A binder for this site has to satisfy two surfaces at once. A greasy patch, shared between a helix and neighboring strands, calls for nonpolar side chains of the right size. Around it sits a rim of lysines, aspartates and glutamates, where a misplaced charge is costly and a buried polar group may go unpaired. The target is a cytosolic protein from Psychroflexus, and the binder is a nanobody. Every structure and binding outcome described here was computed from predicted interfaces; none has been measured.

Target: MGLIDKIFGKKETEESQNPSLWKKLTSTDQINVIKDLSKDKKIIIFKHSTRCGISGMVWRQFQSKVKDREDVLYFYVDILAHRDVSDALMHEFQVIHQSPQLIILDNELVVSHASHSAINAIDF

Starting design: QVQLVESGGGLVQAGGSLRLSCAASGRTSSIHVMGWFRQAPGKEREIVGAIVLLVDLRYYADSVRGRVTISRDYAQNTVYLQMNSLKPEDTAVYYCAAKEYTGGRINFGPEDFDYWGQGTQVTVSS

Computed backbone of the complex, before any changes:
């Protein structure tokens, strides 16, 4: 019975349109690495609730706008699975949590953030 | 102290493939980046590719892009370099390297890495 579970269990209904482009944030230890990377790259962090239809809709629309760029790195947080990461992002960057939420870092600083439908009006 | 042991080198015909392995042992918990370098006779040691472990981010030198892939076995502290479509100019000694986390900008020069393996020879015949 494991074969069918493996096949269907590997499929996620809210998968990224570009899976190799987006890296998951699953541990608070990753935040310092992301800050270091922001010294050379623009960092895009998408905070997403995988069980919220509105969050899913904003996520899919945003993904249609992003491209694989050498100067940009993309990260996302499943805020239901990793509340600790979501809380640490709020504390570290002083951006009050909302969902969905986009945070843009450059040189360790938040240069832009947006929530809900405003996410899809952001240029970066 | 961290020890790095490479394996998987050898002789291969042009167009062939090899998979190199780098097993890390010792106090590996502080390792931030693992990389593959190569050095042909009379040339400077050059980056082939690297992985930033904690965020699973991979970089490849332009000279090998599209022909190599870095993968890892997290349980065994092992990083792999899969090399495909090998060319005679890929002939070199290949080295595994590791860098401890020190904060700051992440660079991939040889001077940025703290630990080095002994190297494994790859020879690509025409």
């Amino acid at each position: 019975m494991g074969l069918i579970d493996k096949i269907f269990g590997k499929k996620e209904t809210e998968e990224s349109q570009n899976p190799s482009l987006w890296k998951k944030l699953t541990s608070t230890d990753q935040i310092n690495v992301i800050k270091d990377l922001s010294k050379d790259k623009k960092i895009i962090i998408f905070k997403h609730s995988t069980r919220c239809g509105i969050s899913g809709m904003v996520w899919r629309q945003f993904q249609s706008k992003v491209k694989d760029r050498e100067d940009v790195l993309y990260f996302y947080v499943d805020i239901l699975a990793h509340r600790d990461v979501s809380d640490a992002l709020m504390h570290e960057f002083q951006v009050i949590h909302q969902s969905p939420q986009l945070i843009i870092l450059d040189n360790e600083l938040v240069v832009s953030h947006a929530s809900h439908s405003a996410i899809n009006a952001i240029d970066f | 102290q961290v020890q790095l042991v490479e394996s998987g080198g050898g002789l291969v015909q042009a167009g062939g493939s090899l998979r190199l392995s780098c097993a890390a042992s010792g106090r590996t918990s502080s390792i931030h980046v693992m990389g593959w370098f190569r050095q042909a006779p009379g040339k400077e040691r050059e980056i082939v590719g690297a992985i930033v472990l904690l965020v699973d981010l991979r970089y490849y030198a332009d000279s090998v892009r599209g022909r190599v892939t870095i993968s890892r076995d997290y349980a065994q502290n092992t990083v792999y370099l899969q090399m495909n479509s090998l060319k005679p100019e890929d002939t070199a000694v290949y080295y595994c390297a590791a860098k401890e986390y020190t904060g700051g900008r992440i660079n991939f020069g040889p001077e940025d890495f703290d630990y080095w393996g002994q190297g494994t020879q790859v020879t690509v015949s025409s």

Numbering is sequential along each chain. In the starting model, the binder's CDR2 covered the greasy patch: L54 and V55 lay against the target's V33, with V55 also reaching F75, and L57 met L37 and L73. CDR3 worked the charged rim. There, Y101 and the backbone of G104 hydrogen-bonded to the target's D36, R105 formed a salt bridge with D40, and I106 rested on D36 and L37. This design was the first lead.

## Variant 1: V to Y at position 55

Computationally, the binder carrying V to Y at position 55 bound far less favorably than the current lead, which was kept. V55, in CDR2, had nestled against the target's Q30, V33 and F75. With tyrosine, the model gave no placement reliable enough to read contacts from. The likely reason is size: a bulky aromatic ring may not fit where a small valine did.

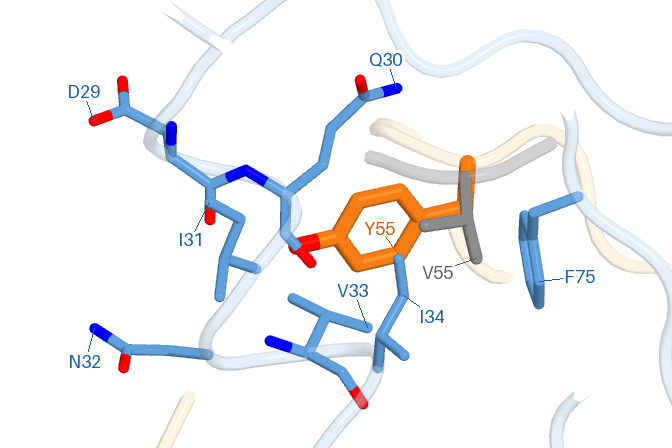
V to Y at position 55, old side chain gray and new one orange, near the target's Q30, V33 and F75 in blue. Each close-up shows one of several predicted models, with close polar atoms joined by dashes; a bond that most other predictions lack is treated as absent in the text.

## Variant 2: G to K at position 104 with I to H at position 106

Carrying G to K at position 104 and I to H at position 106, the complex with the target was predicted to be much less stable than the current lead, which stayed in place. In CDR3, G104 had offered a backbone hydrogen bond to the target's D36, while I106 had covered D36 and L37. The variant's pose was too uncertain to show what replaced them. Histidine is more polar than isoleucine and so probably suits L37 less well, but the two changes cannot be separated.

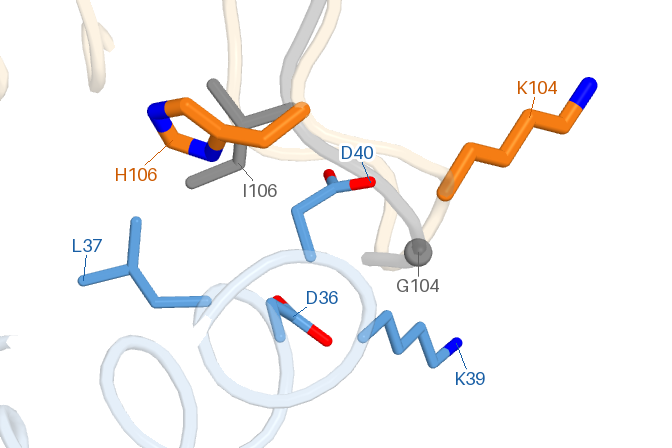
G to K at position 104 and I to H at position 106, near the target's D36, L37, K39 and D40.

## Variant 3: L to V at position 57

Were the binder to take on L to V at position 57, the predicted result would be an improvement in binding, and this variant became the current lead. L57, in CDR2, had touched the target's L37 and L73; V57 met L73 and F75 instead. The binder's Y59 now covered L37 and also met K41, and R65 gained a salt bridge with E70. The smaller side chain perhaps left room for these neighbors while staying nonpolar.

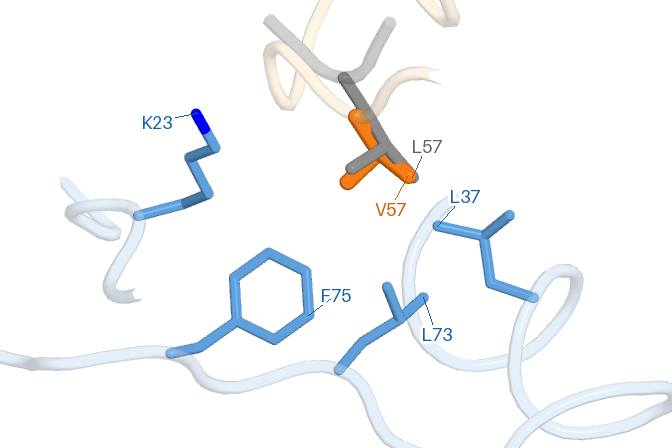
L to V at position 57, near the target's K23, L37, L73 and F75.

## Variant 4: R to A at position 58

Predicted binding after R to A at position 58 was weaker, and the current lead held. R58, in CDR2, had sat near the target's K23, an apparently unfavorable pairing of like charges. Alanine removed that clash but made no lasting contact of its own. The contacts do not explain why the arginine was preferred.

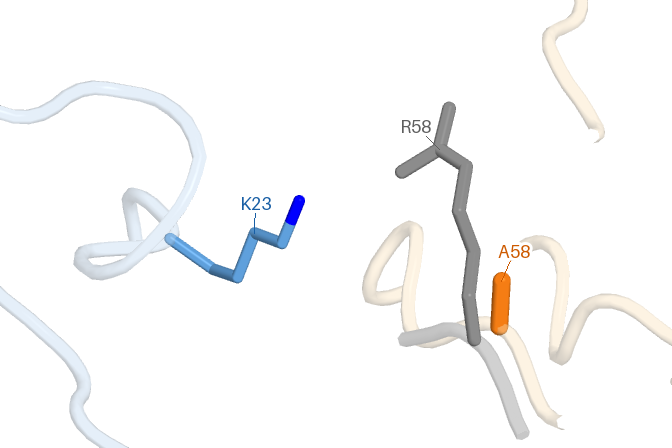
R to A at position 58, near the target's K23.

## Variant 5: R to S at position 105

The modelled outcome of R to S at position 105 was a strongly destabilized complex, so the current lead was unchanged. R105, in CDR3, had paired its charge with the target's D40, hydrogen-bonded to the backbone of K39, and lain against both residues. Serine only grazed D36 and K39. It is short and uncharged, so it could not replace the salt bridge, which probably accounts for much of the loss.

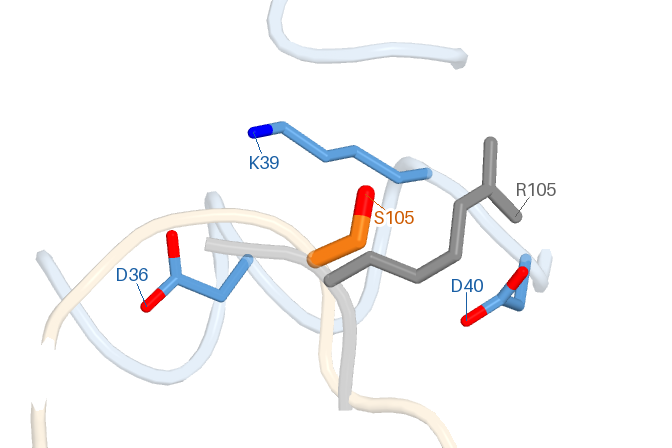
R to S at position 105, near the target's D36, K39 and D40.

## Variant 6: V to T at position 57

Computationally, the binder carrying V to T at position 57 bound far less favorably than the current lead, which remained. V57 had rested on the target's L73 and F75. The threonine model settled on no dependable pose, so its contacts are unknown. Threonine is close to valine in size but carries a hydroxyl, which suggests that polarity was the problem against this nonpolar pair.

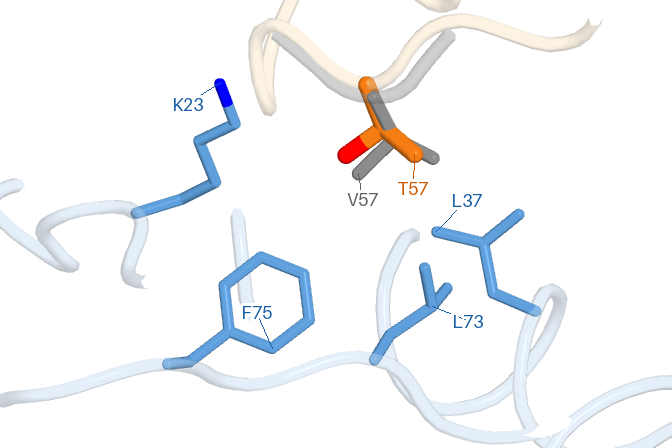
V to T at position 57, near the target's K23, L37, L73 and F75.

## Variant 7: D to E at position 112

Carrying D to E at position 112, the complex with the target was predicted to be about as stable as the current lead, and the change was not carried forward. Position 112 lies in CDR3 but had no lasting contact with the target, before or after. Since the change also keeps the negative charge, a near-neutral result is unsurprising.

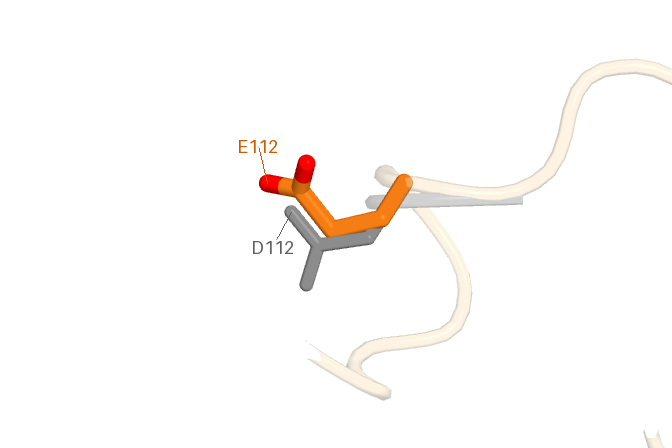
D to E at position 112, with no target residue close enough to be drawn.

## Variant 8: V to I at position 33 with D to E at position 112

Were the binder to take on V to I at position 33 together with D to E at position 112, the predicted result would be an improvement in binding. Both changes entered the current lead. Neither residue, one in CDR1 and the other in CDR3, held the target directly. The difference appeared at the binder's Y101, which gained a hydrogen bond to the backbone of the target's N32 and contact with V33 and D36, while H32 let go of V33. The effect was therefore probably indirect. D to E alone had been roughly neutral on the previous lead, which points toward isoleucine, though the pair may have acted together.

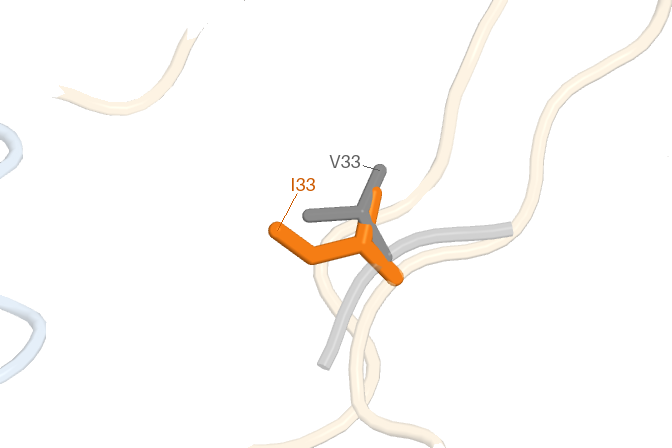
V to I at position 33, with no target residue close enough to be drawn.

## Variant 9: D to G at position 56 with Y to R at position 101

Predicted binding after D to G at position 56 and Y to R at position 101 was much weaker, and the current lead stood. In CDR2, D56 had held the target's K23 by a salt bridge and a backbone hydrogen bond; glycine kept only the latter. In CDR3, R101 gained a salt bridge with D36, yet the pose shifted, and G104 and I106 lost their contacts with D36. The new charge pair evidently did not make up for the rest, but the blame cannot be divided between the two changes.

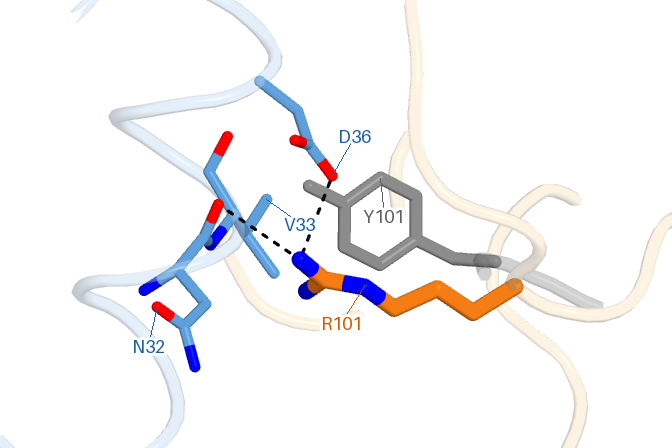
Y to R at position 101, near the target's N32, V33 and D36.

## Variant 10: R to S at position 105

The modelled outcome of R to S at position 105, now tried on the newer lead, was a strongly destabilized complex, and that lead was retained. Once more the salt bridge with the target's D40 and the hydrogen bond to the backbone of K39 disappeared, leaving serine with a marginal touch on K39. The improved surroundings did not compensate, consistent with a real need for a long, positive side chain here.

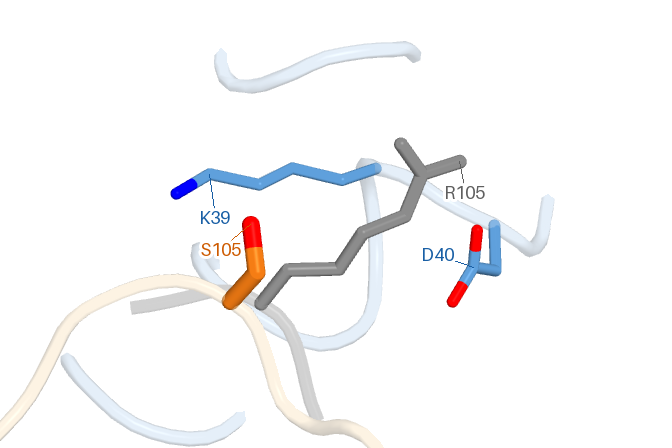
R to S at position 105 in the newer lead, near the target's K39 and D40.

## Variant 11: V to L at position 57

Computationally, the binder carrying V to L at position 57 bound less favorably than the current lead, which was kept. Leucine returned to the target's L37 and L73, giving up F75. Elsewhere, L54 lost Q30, and Y101 lost both V33 and its hydrogen bond to the backbone of N32. Both side chains are nonpolar, so the extra size of leucine is the likelier cause.

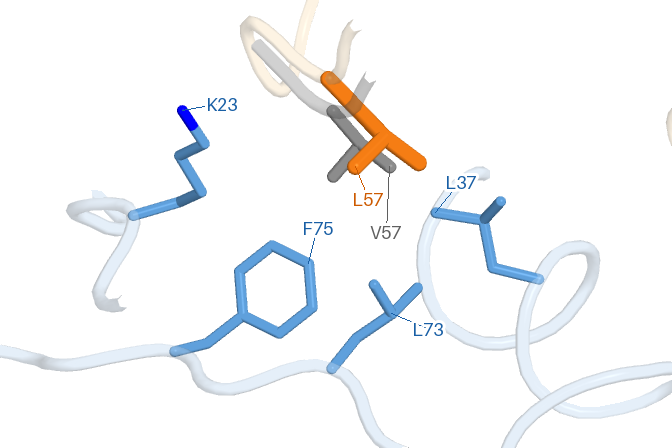
V to L at position 57, near the target's K23, L37, L73 and F75.

## Variant 12: V to T at position 52 with R to D at position 105

Carrying V to T at position 52 and R to D at position 105, the complex with the target was predicted to be much less stable than the current lead, which went forward unaltered. V52, in CDR2, had made only slight contact with the target's V33, whereas R105 had been anchored to K39 and D40. No trustworthy pose emerged. Aspartate would set a negative charge near D40, a plausible source of repulsion, though the change at 52 may have contributed.

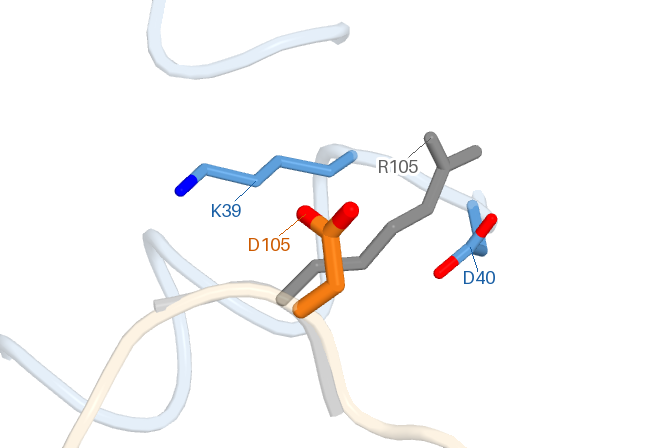
R to D at position 105, near the target's K39 and D40.

## Variant 13: Y to H at position 59 with I to A at position 106

Were the binder to take on Y to H at position 59 and I to A at position 106, the predicted result would be a large loss of binding. The current lead persisted. Y59, in CDR2, had lain against the target's K41, and histidine lost that contact. I106 had covered D36 and L37; alanine, much smaller, only skimmed D36, L37 and D40. Lost nonpolar coverage probably mattered, but the two changes were not tested apart.

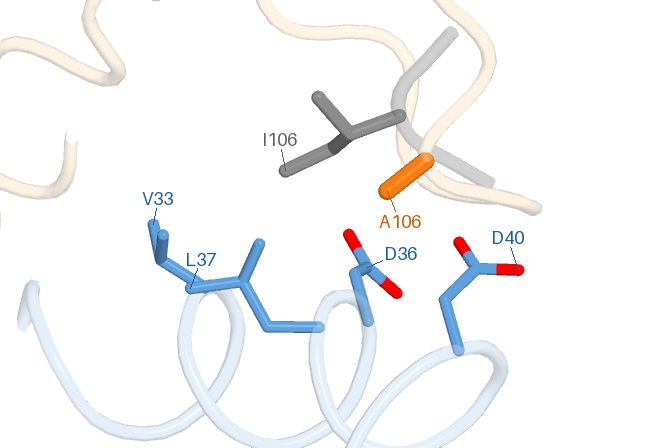
I to A at position 106, near the target's V33, D36, L37 and D40.

## Variant 14: G to H at position 104

Predicted binding after G to H at position 104 was much weaker, so the current lead stayed. G104 had given a backbone hydrogen bond to the target's D36; histidine lost it and kept only a faint contact there. Neighbors suffered too: Y101 lost its hydrogen bond to the backbone of N32, R105 its packing against D40, and I106 its contact with D36. Any side chain is bulkier than glycine's single hydrogen, and that bulk may have disturbed the loop.

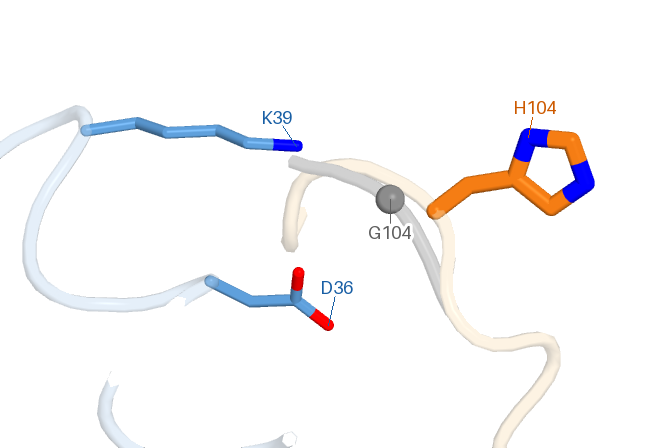
G to H at position 104, near the target's D36 and K39.

## Variant 15: V to T at position 55

The modelled outcome of V to T at position 55 was a strongly destabilized complex, and the current lead was not replaced. Threonine still met the target's V33 and F75, and it exchanged Q30 for L37. However, D56 lost its salt bridge with K23, and Y101 lost V33 and the backbone of N32. With size nearly unchanged, the added polarity is the likelier fault.

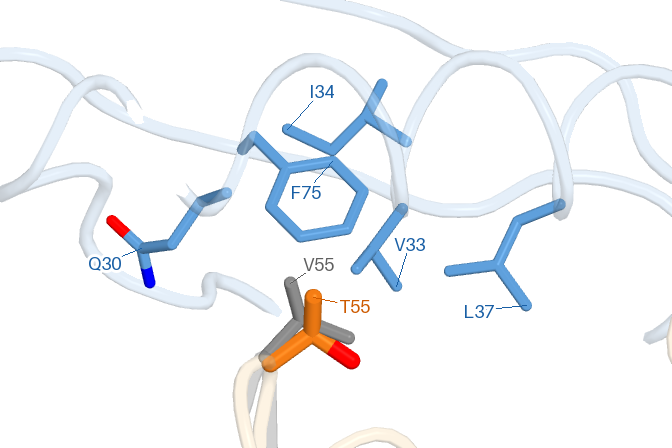
V to T at position 55, near the target's Q30, V33, I34, L37 and F75.

## Variant 16: G to R at position 103

Computationally, the binder carrying G to R at position 103 bound more favorably than the current lead and took its place. G103, in CDR3, had made only passing contact with the target's D36. Arginine formed salt bridges with D36 and E108 and lay against N32, despite sitting near the like-charged K35. Y101 gave up its contacts with N32 and V33 but kept its hydrogen bond to D36. Two new opposite-charge pairs probably outweighed those losses.

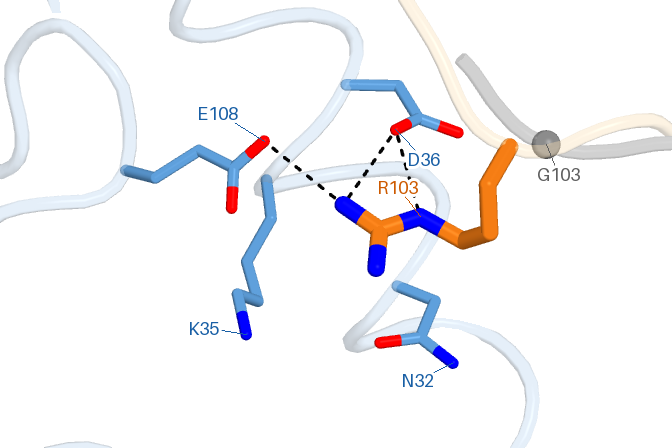
G to R at position 103, near the target's N32, K35, D36 and E108.

## Variant 17: R to Y at position 105

Carrying R to Y at position 105, the complex with the target was predicted to be less stable than the current lead, which was kept. Tyrosine still lay against the target's K39 and D40, but the salt bridge with D40 and the hydrogen bond to the backbone of K39 were gone. Contact alone apparently could not stand in for the positive charge.

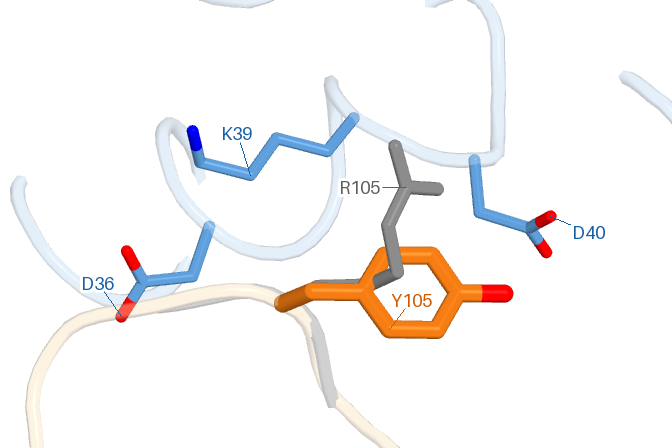
R to Y at position 105, near the target's D36, K39 and D40.

## The final design

The best design overall was the lead set by G to R at position 103. It also carries L to V at 57, V to I at 33 and D to E at 112, and its predicted binding is far stronger than that of the starting design.

Final design: QVQLVESGGGLVQAGGSLRLSCAASGRTSSIHIMGWFRQAPGKEREIVGAIVLLVDVRYYADSVRGRVTISRDYAQNTVYLQMNSLKPEDTAVYYCAAKEYTRGRINFGPEEFDYWGQGTQVTVSS

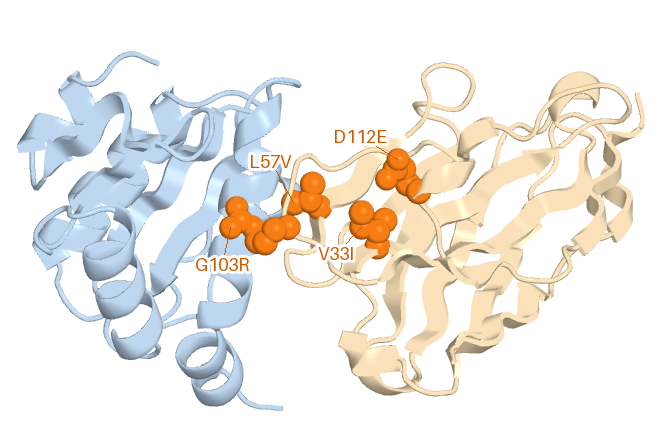
The whole final complex, target pale blue and binder pale orange, with the side chains that differ from the start as orange spheres.

## What this target wants from a binder

The predictions favor small, nonpolar side chains in CDR2 against the greasy patch. Valine was best of those tried at both 55 and 57: threonine fared far worse at each, tyrosine failed at 55, and leucine was weaker at 57.

On the charged rim, they favor arginine at 105, facing the target's K39 and D40. Serine failed there twice, tyrosine fell short, and aspartate failed alongside another change. Arginine at 103 helped by reaching D36 and E108. Glycine at 104 looks worth keeping, since histidine alone was very costly and lysine failed in a pair.

Other lessons are less certain. Isoleucine at 106 and the D56 and Y101 pair seem valuable, but their replacements were tested only in combination. R58 is best kept, for reasons the contacts do not reveal. Isoleucine at 33 probably helps indirectly, and 112 appears tolerant of D or E. Above all, the predictions advise against polar groups on the greasy patch, extra bulk at 55, 57 or 104, and loss of the positive charge at 105.